Q: A tryptophan sits on a helix in this site, among acidic side chains. What is the protein?

A: A DUF596 domain-containing protein from Enterobacterales, faced here by an antibody Fv. Every structure and binding effect discussed is computed, and none is measured.

Q: These are the sequences.

Target: MNIEHEFHELCDALKGRNLQVVWWATESFYHTFSERKECFFLILSRLLNEKKIYLAKHGILLNGTVDEQIARFRQVFPKSEDEMEDGFWFFDEGCPGGAVWLLEDGSLEWT

Starting Fv: VH: EVQLVESGGGLIQPGGSLRLSCAASGLDSSQYNLSWVRQAPGKGLEWVSVIVLFGLTYYADSVKGRFTISRDNSKNTLYLQMNSLRAEDTAVYYCARIKRKLHSWGQGTLVTVSS VL: DIQMTQSPSSLSASVGDRVTITCQASQDNGSNINWYQQKPGKAPKLLIYDTSKLQTGVPSRFSGSGSGTDFTFTISSLQPEDIATYYCQQSDFNQWTFGQGTRLEIK

Folding the sequences together gives this model.
């Protein structure tokens, strides 16, 4: 399975979804936690750089560059599926932010 | 409470067609990988098909080209279109969400293919 | 394609016995496996996910282990209600494979 060939379809399917669903989508590409983690960050980085989403916490968009925001996620990212709790970790206070989708009319859809 | 309810099974002659439905409630089916799994009388479980989150579909070799899985997000319903049915397709058909501890199975619907 | 070979195909044991069922994958793709219990006329019930993790509400007498291509399911002390057929299952993102099943009976 090649993420580059599938990214357009993947992005369409993820539109409006929270980061837990993005985590679940990595199961279509890899089996191990470590590989899925890198897949997740590939998808997240691409969504941010292509300005499909922003990240936000408590109603406030995160500061910093895409690279800085990714680094904050990596620093606190769970080390195992047990800690990830099947993606429920994305709702914990320790998670730096959630997805906010930039819609075609320029408005934001908060997840 | 999550529920998956299959329907559309019945008696059909070889070469015929049948469409199974799986109505979901208590979950948004569009965000999960969903499968059809079948079990011939007295036999083991056999995976049939899966539709993944972003819409790709996969099939067991035994049904490839004859069966089509699809999903209608507006109705929260999974479908299995079965064409060119054969006697060996006789089975109880389950729809299932198989995602680590987030497991759900329907009660099954019986398809009998017999002359 | 991965094929799952389950052994034995059937077995009889007494209440209190330790029961062991094995499952072998035809190749190691790095996937975990699940174990299911199925009673006649019912849908399968998940017992073990991710090779060794106990599902919520499943008694602790059930366990799973293994890695690579060789996996084991154990009932530490067989109970009358454990009469069922047991299946191993491996999920790949484009194919799911069940073992052929093990019918367990009480002597």
């Amino acid at each position: 399975m090649n993420i580059e060939h599938e990214f357009h379809e993947l992005c369409d399917a993820l539109k409006g979804r929270n980061l837990q669903v993005v985590w679940w989508a990595t199961e279509s590409f890899y089996h191990t936690f470590s590989e899925r983690k890198e897949c997740f960050f590939l998808i997240l980085s691409r969504l941010l750089n292509e300005k499909k989403i922003y990240l936000a916490k408590h109603g406030i968009l995160l500061n910093g560059t895409v690279d800085e925001q990714i680094a904050r996620f990596r620093q606190v990212f769970p080390k195992s599926e047990d800690e990830m709790e099947d993606g429920f970790w994305f709702f914990d206070e320790g998670c730096p932010g959630g997805a906010v989708w930039l819609l075609e009319d320029g408005s934001l859809e908060w997840t | 409470e999550v529920q998956l309810v299959e329907s559309g099974g019945g008696l059909i002659q070889p070469g015929g067609s049948l469409r199974l439905s799986c109505a979901a409630s208590g979950l948004d089916s569009s965000q999960y990988n969903l499968s059809w799994v079948r079990q011939a009388p007295g036999k083991g479980l056999e995976w049939v098909s899966v539709i993944v989150l972003f819409g790709l579909t996969y099939y067991a070799d035994s049904v490839k080209g004859r069966f089509t899985i699809s999903r209608d997000n507006s109705k929260n319903t999974l479908y299995l279109q079965m064409n060119s049915l054969r006697a060996e397709d006789t089975a109880v058909y389950y729809c299932a969400r198989i995602k680590r501890k987030l497991h759900s199975w329907g009660q099954g619907t019986l398809v009998t293919v017999s002359s | 394609d991965i094929q799952m070979t389950q052994s034995p195909s059937s077995l009889s044991a007494s209440v209190g016995d330790r029961v062991t069922i094995t499952c072998q994958a035809s190749q190691d793709n790095g996937s975990n496996i699940n174990w299911y219990q199925q009673k006649p006329g019912k849908a399968p019930k998940l017992l073990i996910y991710d090779t060794s993790k106990l599902q919520t509400g499943v008694p602790s007498r059930f366990s799973g282990s293994g890695s690579g291509t060789d996996f084991t399911f154990t009932i530490s002390s067989l109970q009358p209600e454990d009469i069922a057929t047991y299946y191993c299952q491996q999920s790949d993102f484009n194919q799911w494979t069940f073992g052929q099943g093990t019918r367990l009976e009480i002597k």

How does the Fv sit?

A: H: and L: mark its heavy and light chains, each numbered sequentially; unprefixed residues are the target's. H:Q31, H:Y32 and H:K99 surround that tryptophan, W24. CDR-H1 also holds R17, CDR-H2 covers a largely nonpolar patch, and CDR-H3 brings positive charges to E27 and D86.

Q: How do H:Y32H, H:V52T and H:L102Y together affect the bound state?

A: It is predicted to be greatly destabilised. H:Y32 originally rests against W24, while H:V52 and H:L102 only graze S28 and D86. A smaller ring may cover W24 less well, but the variant has no reliable pose to check.

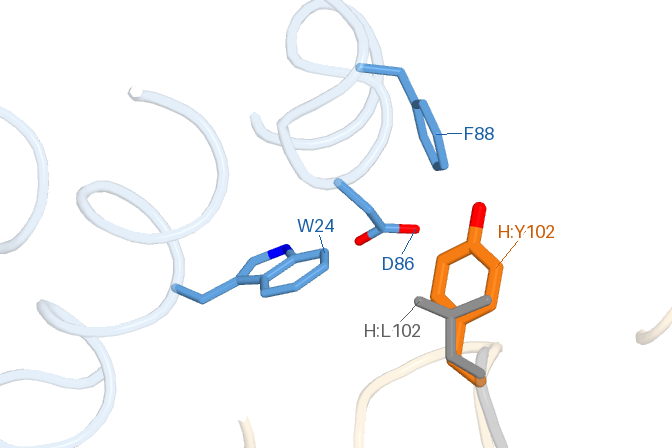
H:L102Y near W24, D86 and F88, with the old side chain gray, the new one orange and target residues blue. Only one of the repeated predictions is pictured each time, with dashes for its possible hydrogen bonds; some don't hold up in repeat predictions, and the text doesn't count them.

Q: Is binding gained or reduced with H:Q31F and L:F93Y?

A: Reduced, by prediction. Beforehand, H:Q31 lies against V21 and W24, and L:F93 against M1 and S28. The new placement is uncertain, so neither the added ring nor the added hydroxyl can be singled out.

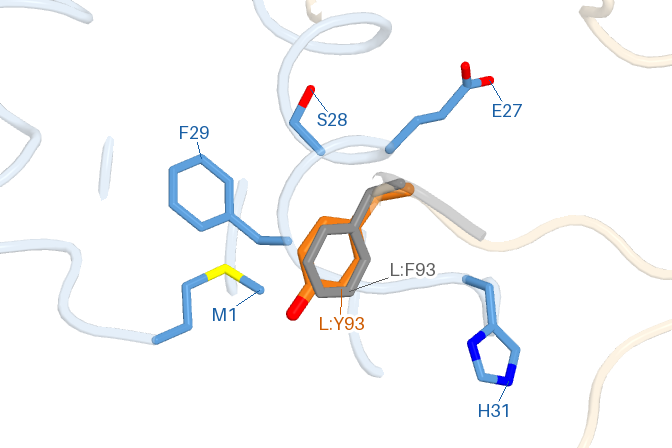
L:F93Y with M1, S28, F29 and H31.

Q: Is a variant with H:L56I, H:R100G and L:F93D likely to gain or lose affinity?

A: Likely to lose a great deal, and its pose is unresolved. Glycine cannot keep H:R100's salt bridge to E27, and aspartate brings negative charge toward an acidic target. Both are plausible costs, mixed with reshaping H:L56 beside M1.

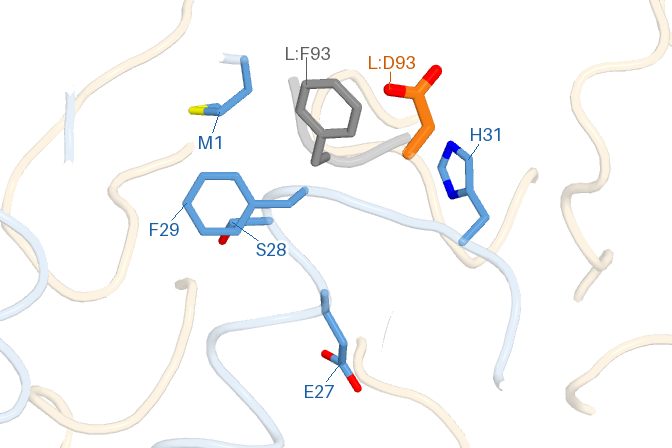
L:F93D laid onto the earlier design's pose, near M1, E27, S28 and F29.

Q: Would H:N33E with H:K99P disrupt binding?

A: Yes, severely in the model, with no dependable pose. H:N33 has no steady contact, but H:K99 lines W24 and pairs with E27 and D86. Proline removes that charge and may distort the loop.

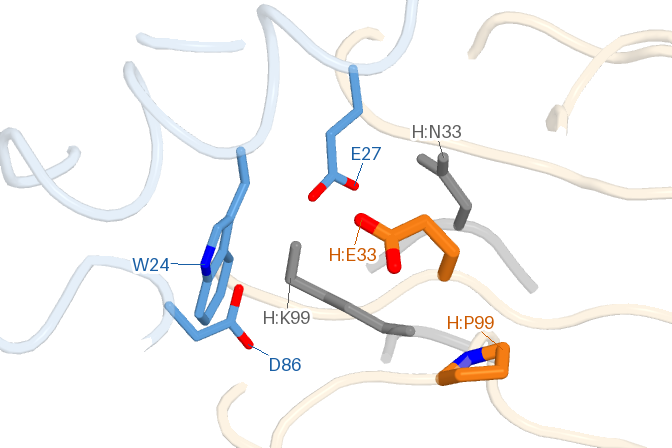
H:K99P and H:N33E laid onto the earlier design's pose, with W24, E27 and D86.

Q: What do H:L53F and H:L56K do to the bound state?

A: They are predicted to stabilise it greatly. At H:53, leucine touches V21 and A25, whereas phenylalanine reaches L10, A13, L14 and A25, apparently filling the nonpolar patch better. H:K56 keeps the contact with M1 and adds a salt bridge to E6, while H:F54 picks up E6 and E9. The mutations share the credit, and this variant becomes the current lead.

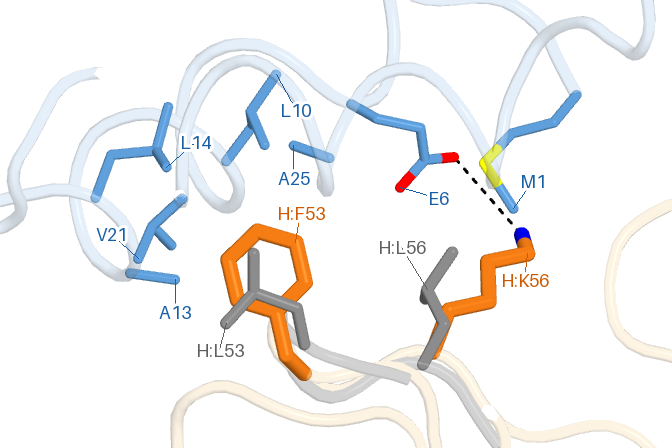
H:L53F and H:L56K with M1, E6, L10, A13, L14 and A25.

Q: Does adding H:L34M, H:V52Y and L:F93K gain or reduce binding?

A: The prediction is a gain, and all three carry forward. H:Y52 lies against M1 and S28, where valine only brushes S28, and H:N33 gains a hydrogen bond to S28. That may outweigh L:K93 giving up the ring's packing on F29, Y30 and H31, and H:R100 losing a salt bridge to D86. H:34 has no steady contact either way.

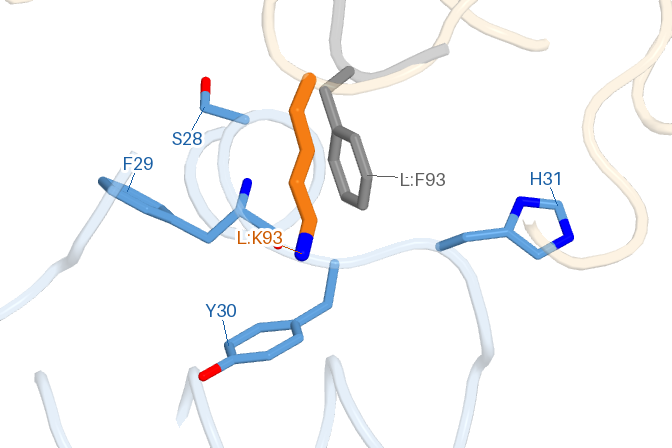
L:F93K with S28, F29, Y30 and H31.

Q: Assess the likely affinity with H:N33E, H:Y52T and L:K93Y.

A: It is likely to fall far below the current lead's. H:E33 still hydrogen-bonds to S28 and L:Y93 gains packing on F29 and H31, but H:T52 loses M1 and scarcely reaches S28. H:Q31's hydrogen bond to R17 also goes, as does H:R100's packing on E27. Restoring a ring at L:93 apparently cannot compensate.

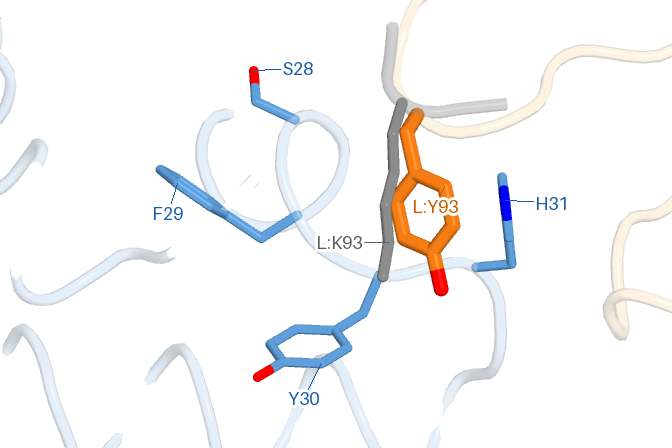
L:K93Y with S28, F29, Y30 and H31.

Q: Would H:Q31F plus H:F54L disrupt binding?

A: Yes, a large loss is predicted, without a trustworthy pose. In the current lead, H:F54 spans M1, E6, E9, L10, S28 and F29, which leucine may be too small to cover. H:F31 also lacks the amide that hydrogen-bonds to R17.

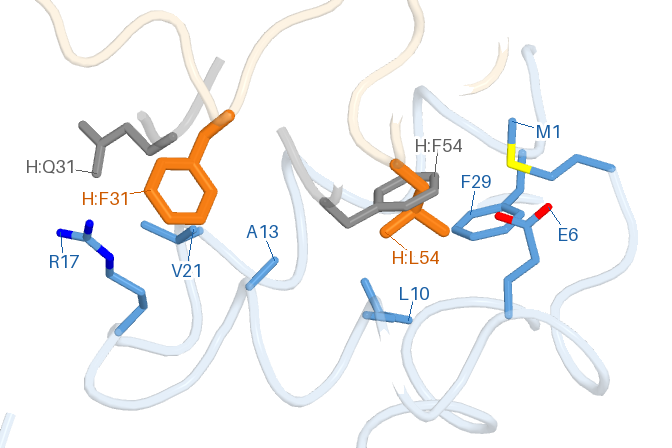
H:F54L and H:Q31F with E6, L10, R17, V21 and F29.

Q: How would you characterise the bound state with H:Q31D and H:F54Y?

A: Strongly destabilised in the prediction, with placement uncertain. Aspartate might pair with R17 but offers less surface to V21 and W24. Tyrosine keeps the ring, yet its hydroxyl may fit poorly around L10 and F29.

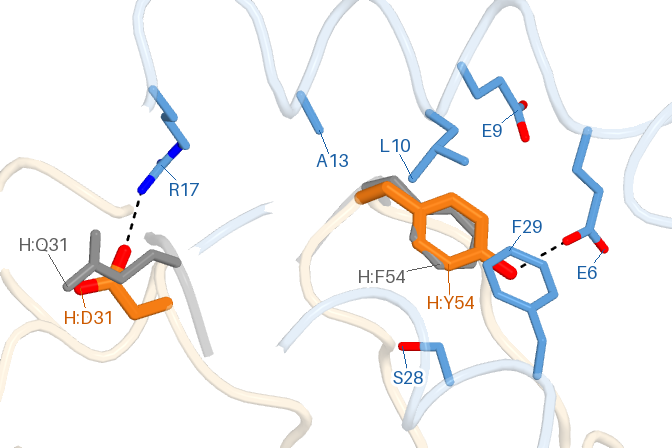
H:F54Y and H:Q31D with E6, E9, L10, R17 and F29.

Q: Is binding gained or reduced by H:Y52W, H:K56R and L:G30P?

A: Greatly reduced, the model says. H:W52 still meets M1 and S28, H:R56 still pairs with E6, and L:P30 skims H31 as glycine does. H:Y58 loses M1, while L:N32 gains a hydrogen bond to H31. These small shifts don't explain so large a drop.

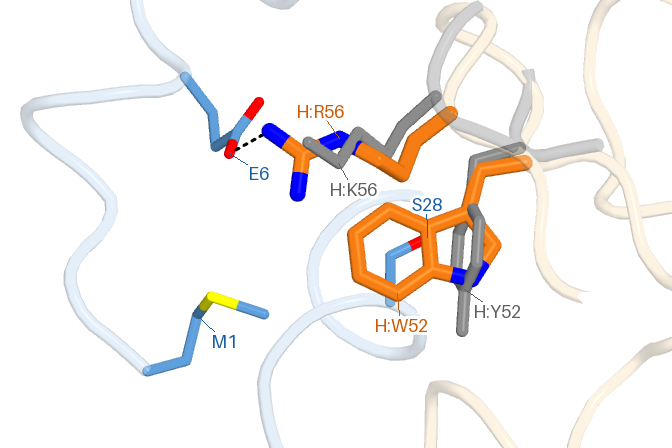
H:Y52W and H:K56R with M1, E6 and S28.

Q: Is H:Y52W paired with L:D50V likely to gain or lose affinity?

A: Likely to lose heavily, and no convincing pose emerges. L:D50 has no steady target contact. Both tryptophan variants fare badly, hinting that the larger ring fits poorly by M1 and S28, though neither isolates it.

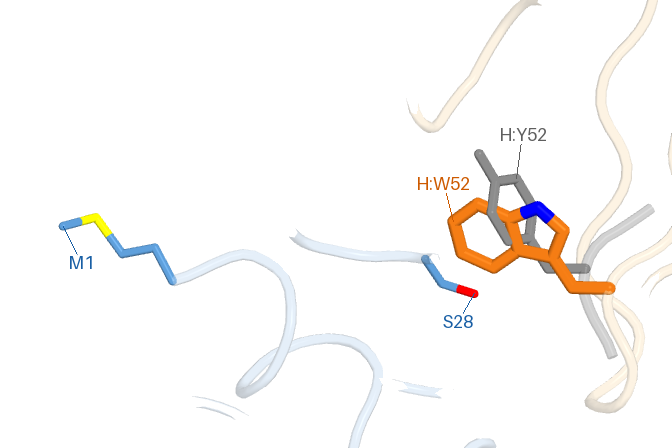
H:Y52W with M1 and S28.

Q: Would H:Y52M, H:R100D and L:S31T disrupt binding?

A: Yes, it is predicted to weaken. H:M52 retains M1 and S28, and L:T31 sits more closely against H31. H:D100 escapes arginine's like-charge neighbour R36, but loses the E81 salt bridge and puts negative charge beside E27, probably the main cost.

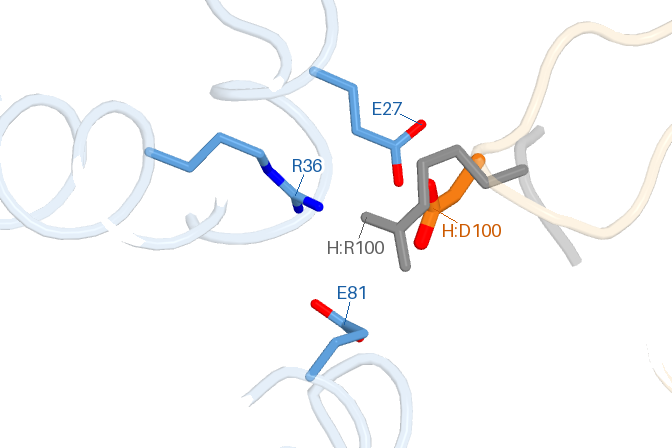
H:R100D with E27, R36 and E81.

Q: What is the impact of H:Y58E and H:K99H on the bound state?

A: It is predicted to be stabilised, making this the current lead. H:H99 stays against W24 and trades lysine's salt bridges with E27 and D86 for a hydrogen bond to D86. H:E58 lets go of M1, which H:K56 now touches, and H:R100 gains a hydrogen bond to the backbone of H31. That rearrangement may offset the lost salt bridges.

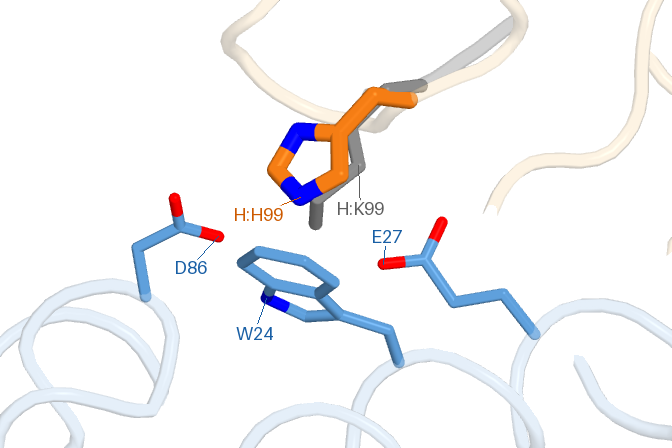
H:K99H with W24, E27 and D86.

Q: Is binding gained or reduced with H:Q31F, H:F54L and H:L102Y?

A: Much reduced in the model, with no settled pose. The R17 hydrogen bond and broad H:F54 packing again look like the likely casualties. Enlarging H:L102, at the fringe of D86, brings no rescue.

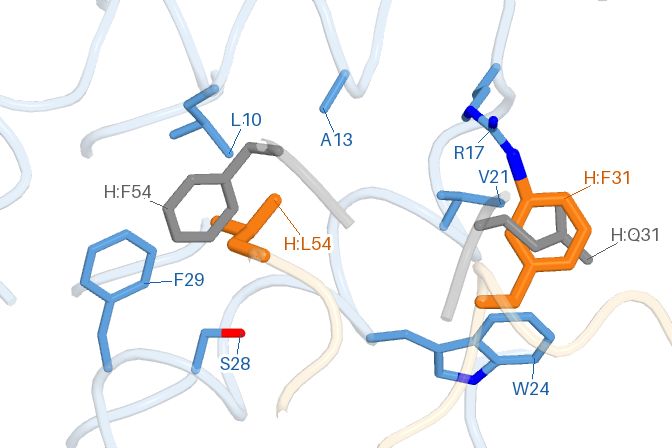
H:F54L and H:Q31F with L10, R17, V21, W24 and F29.

Q: Assess whether H:Q31F, H:Y32H and H:L102Y are likely to gain or lose affinity.

A: Likely to lose it. H:H32 keeps W24 and H:Y102 settles against D86, but H:F31 leaves V21 and W24 and merely leans on R17. The salt bridge from H:D28 and hydrogen bond from H:S30 to R17 vanish, as does H:R100's pairing with E27. The ring may unsettle the polar network around R17.

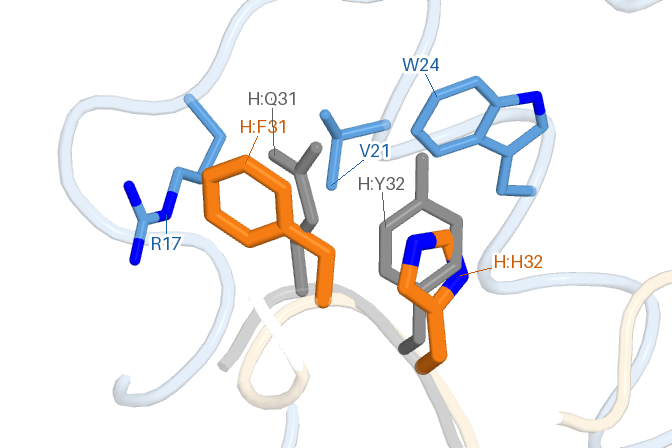
H:Q31F and H:Y32H with R17, V21 and W24.

Q: Which design is best overall?

A: The one carrying H:L34M, H:V52Y, H:L53F, H:L56K, H:Y58E, H:K99H and L:F93K. It is predicted to bind far better than the start, with a confidently modelled interface.

Its sequence: VH: EVQLVESGGGLIQPGGSLRLSCAASGLDSSQYNMSWVRQAPGKGLEWVSVIYFFGKTEYADSVKGRFTISRDNSKNTLYLQMNSLRAEDTAVYYCARIHRKLHSWGQGTLVTVSS VL: DIQMTQSPSSLSASVGDRVTITCQASQDNGSNINWYQQKPGKAPKLLIYDTSKLQTGVPSRFSGSGSGTDFTFTISSLQPEDIATYYCQQSDKNQWTFGQGTRLEIK

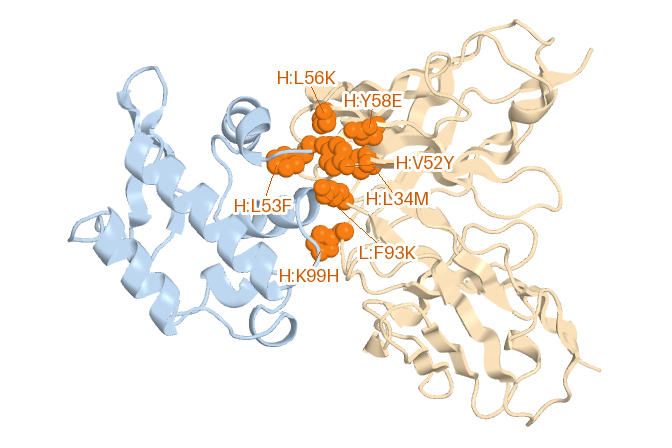
The whole final complex, with the target pale blue, the binder pale orange and side chains that differ from the start as orange spheres.

Q: What does this target want from a binder?

A: The predictions favor an aromatic CDR-H2: tyrosine at H:52 over M1 and S28, and phenylalanines at H:53 and H:54 around L10. They favor polar partners for R17 at H:28, H:30 and H:31, and cover for W24 from H:Q31, H:Y32 and H:H99. Positive side chains suit the acidic edges: H:K56 at E6, H:R100 at E27 and E81, and L:K53 at D82.

Since mutations come in groups, the cautions are inferences. The predictions disfavor replacing H:Q31 or H:F54, threonine or tryptophan at H:52, glutamate at H:33, proline at H:99, and removing or reversing the charge at H:100.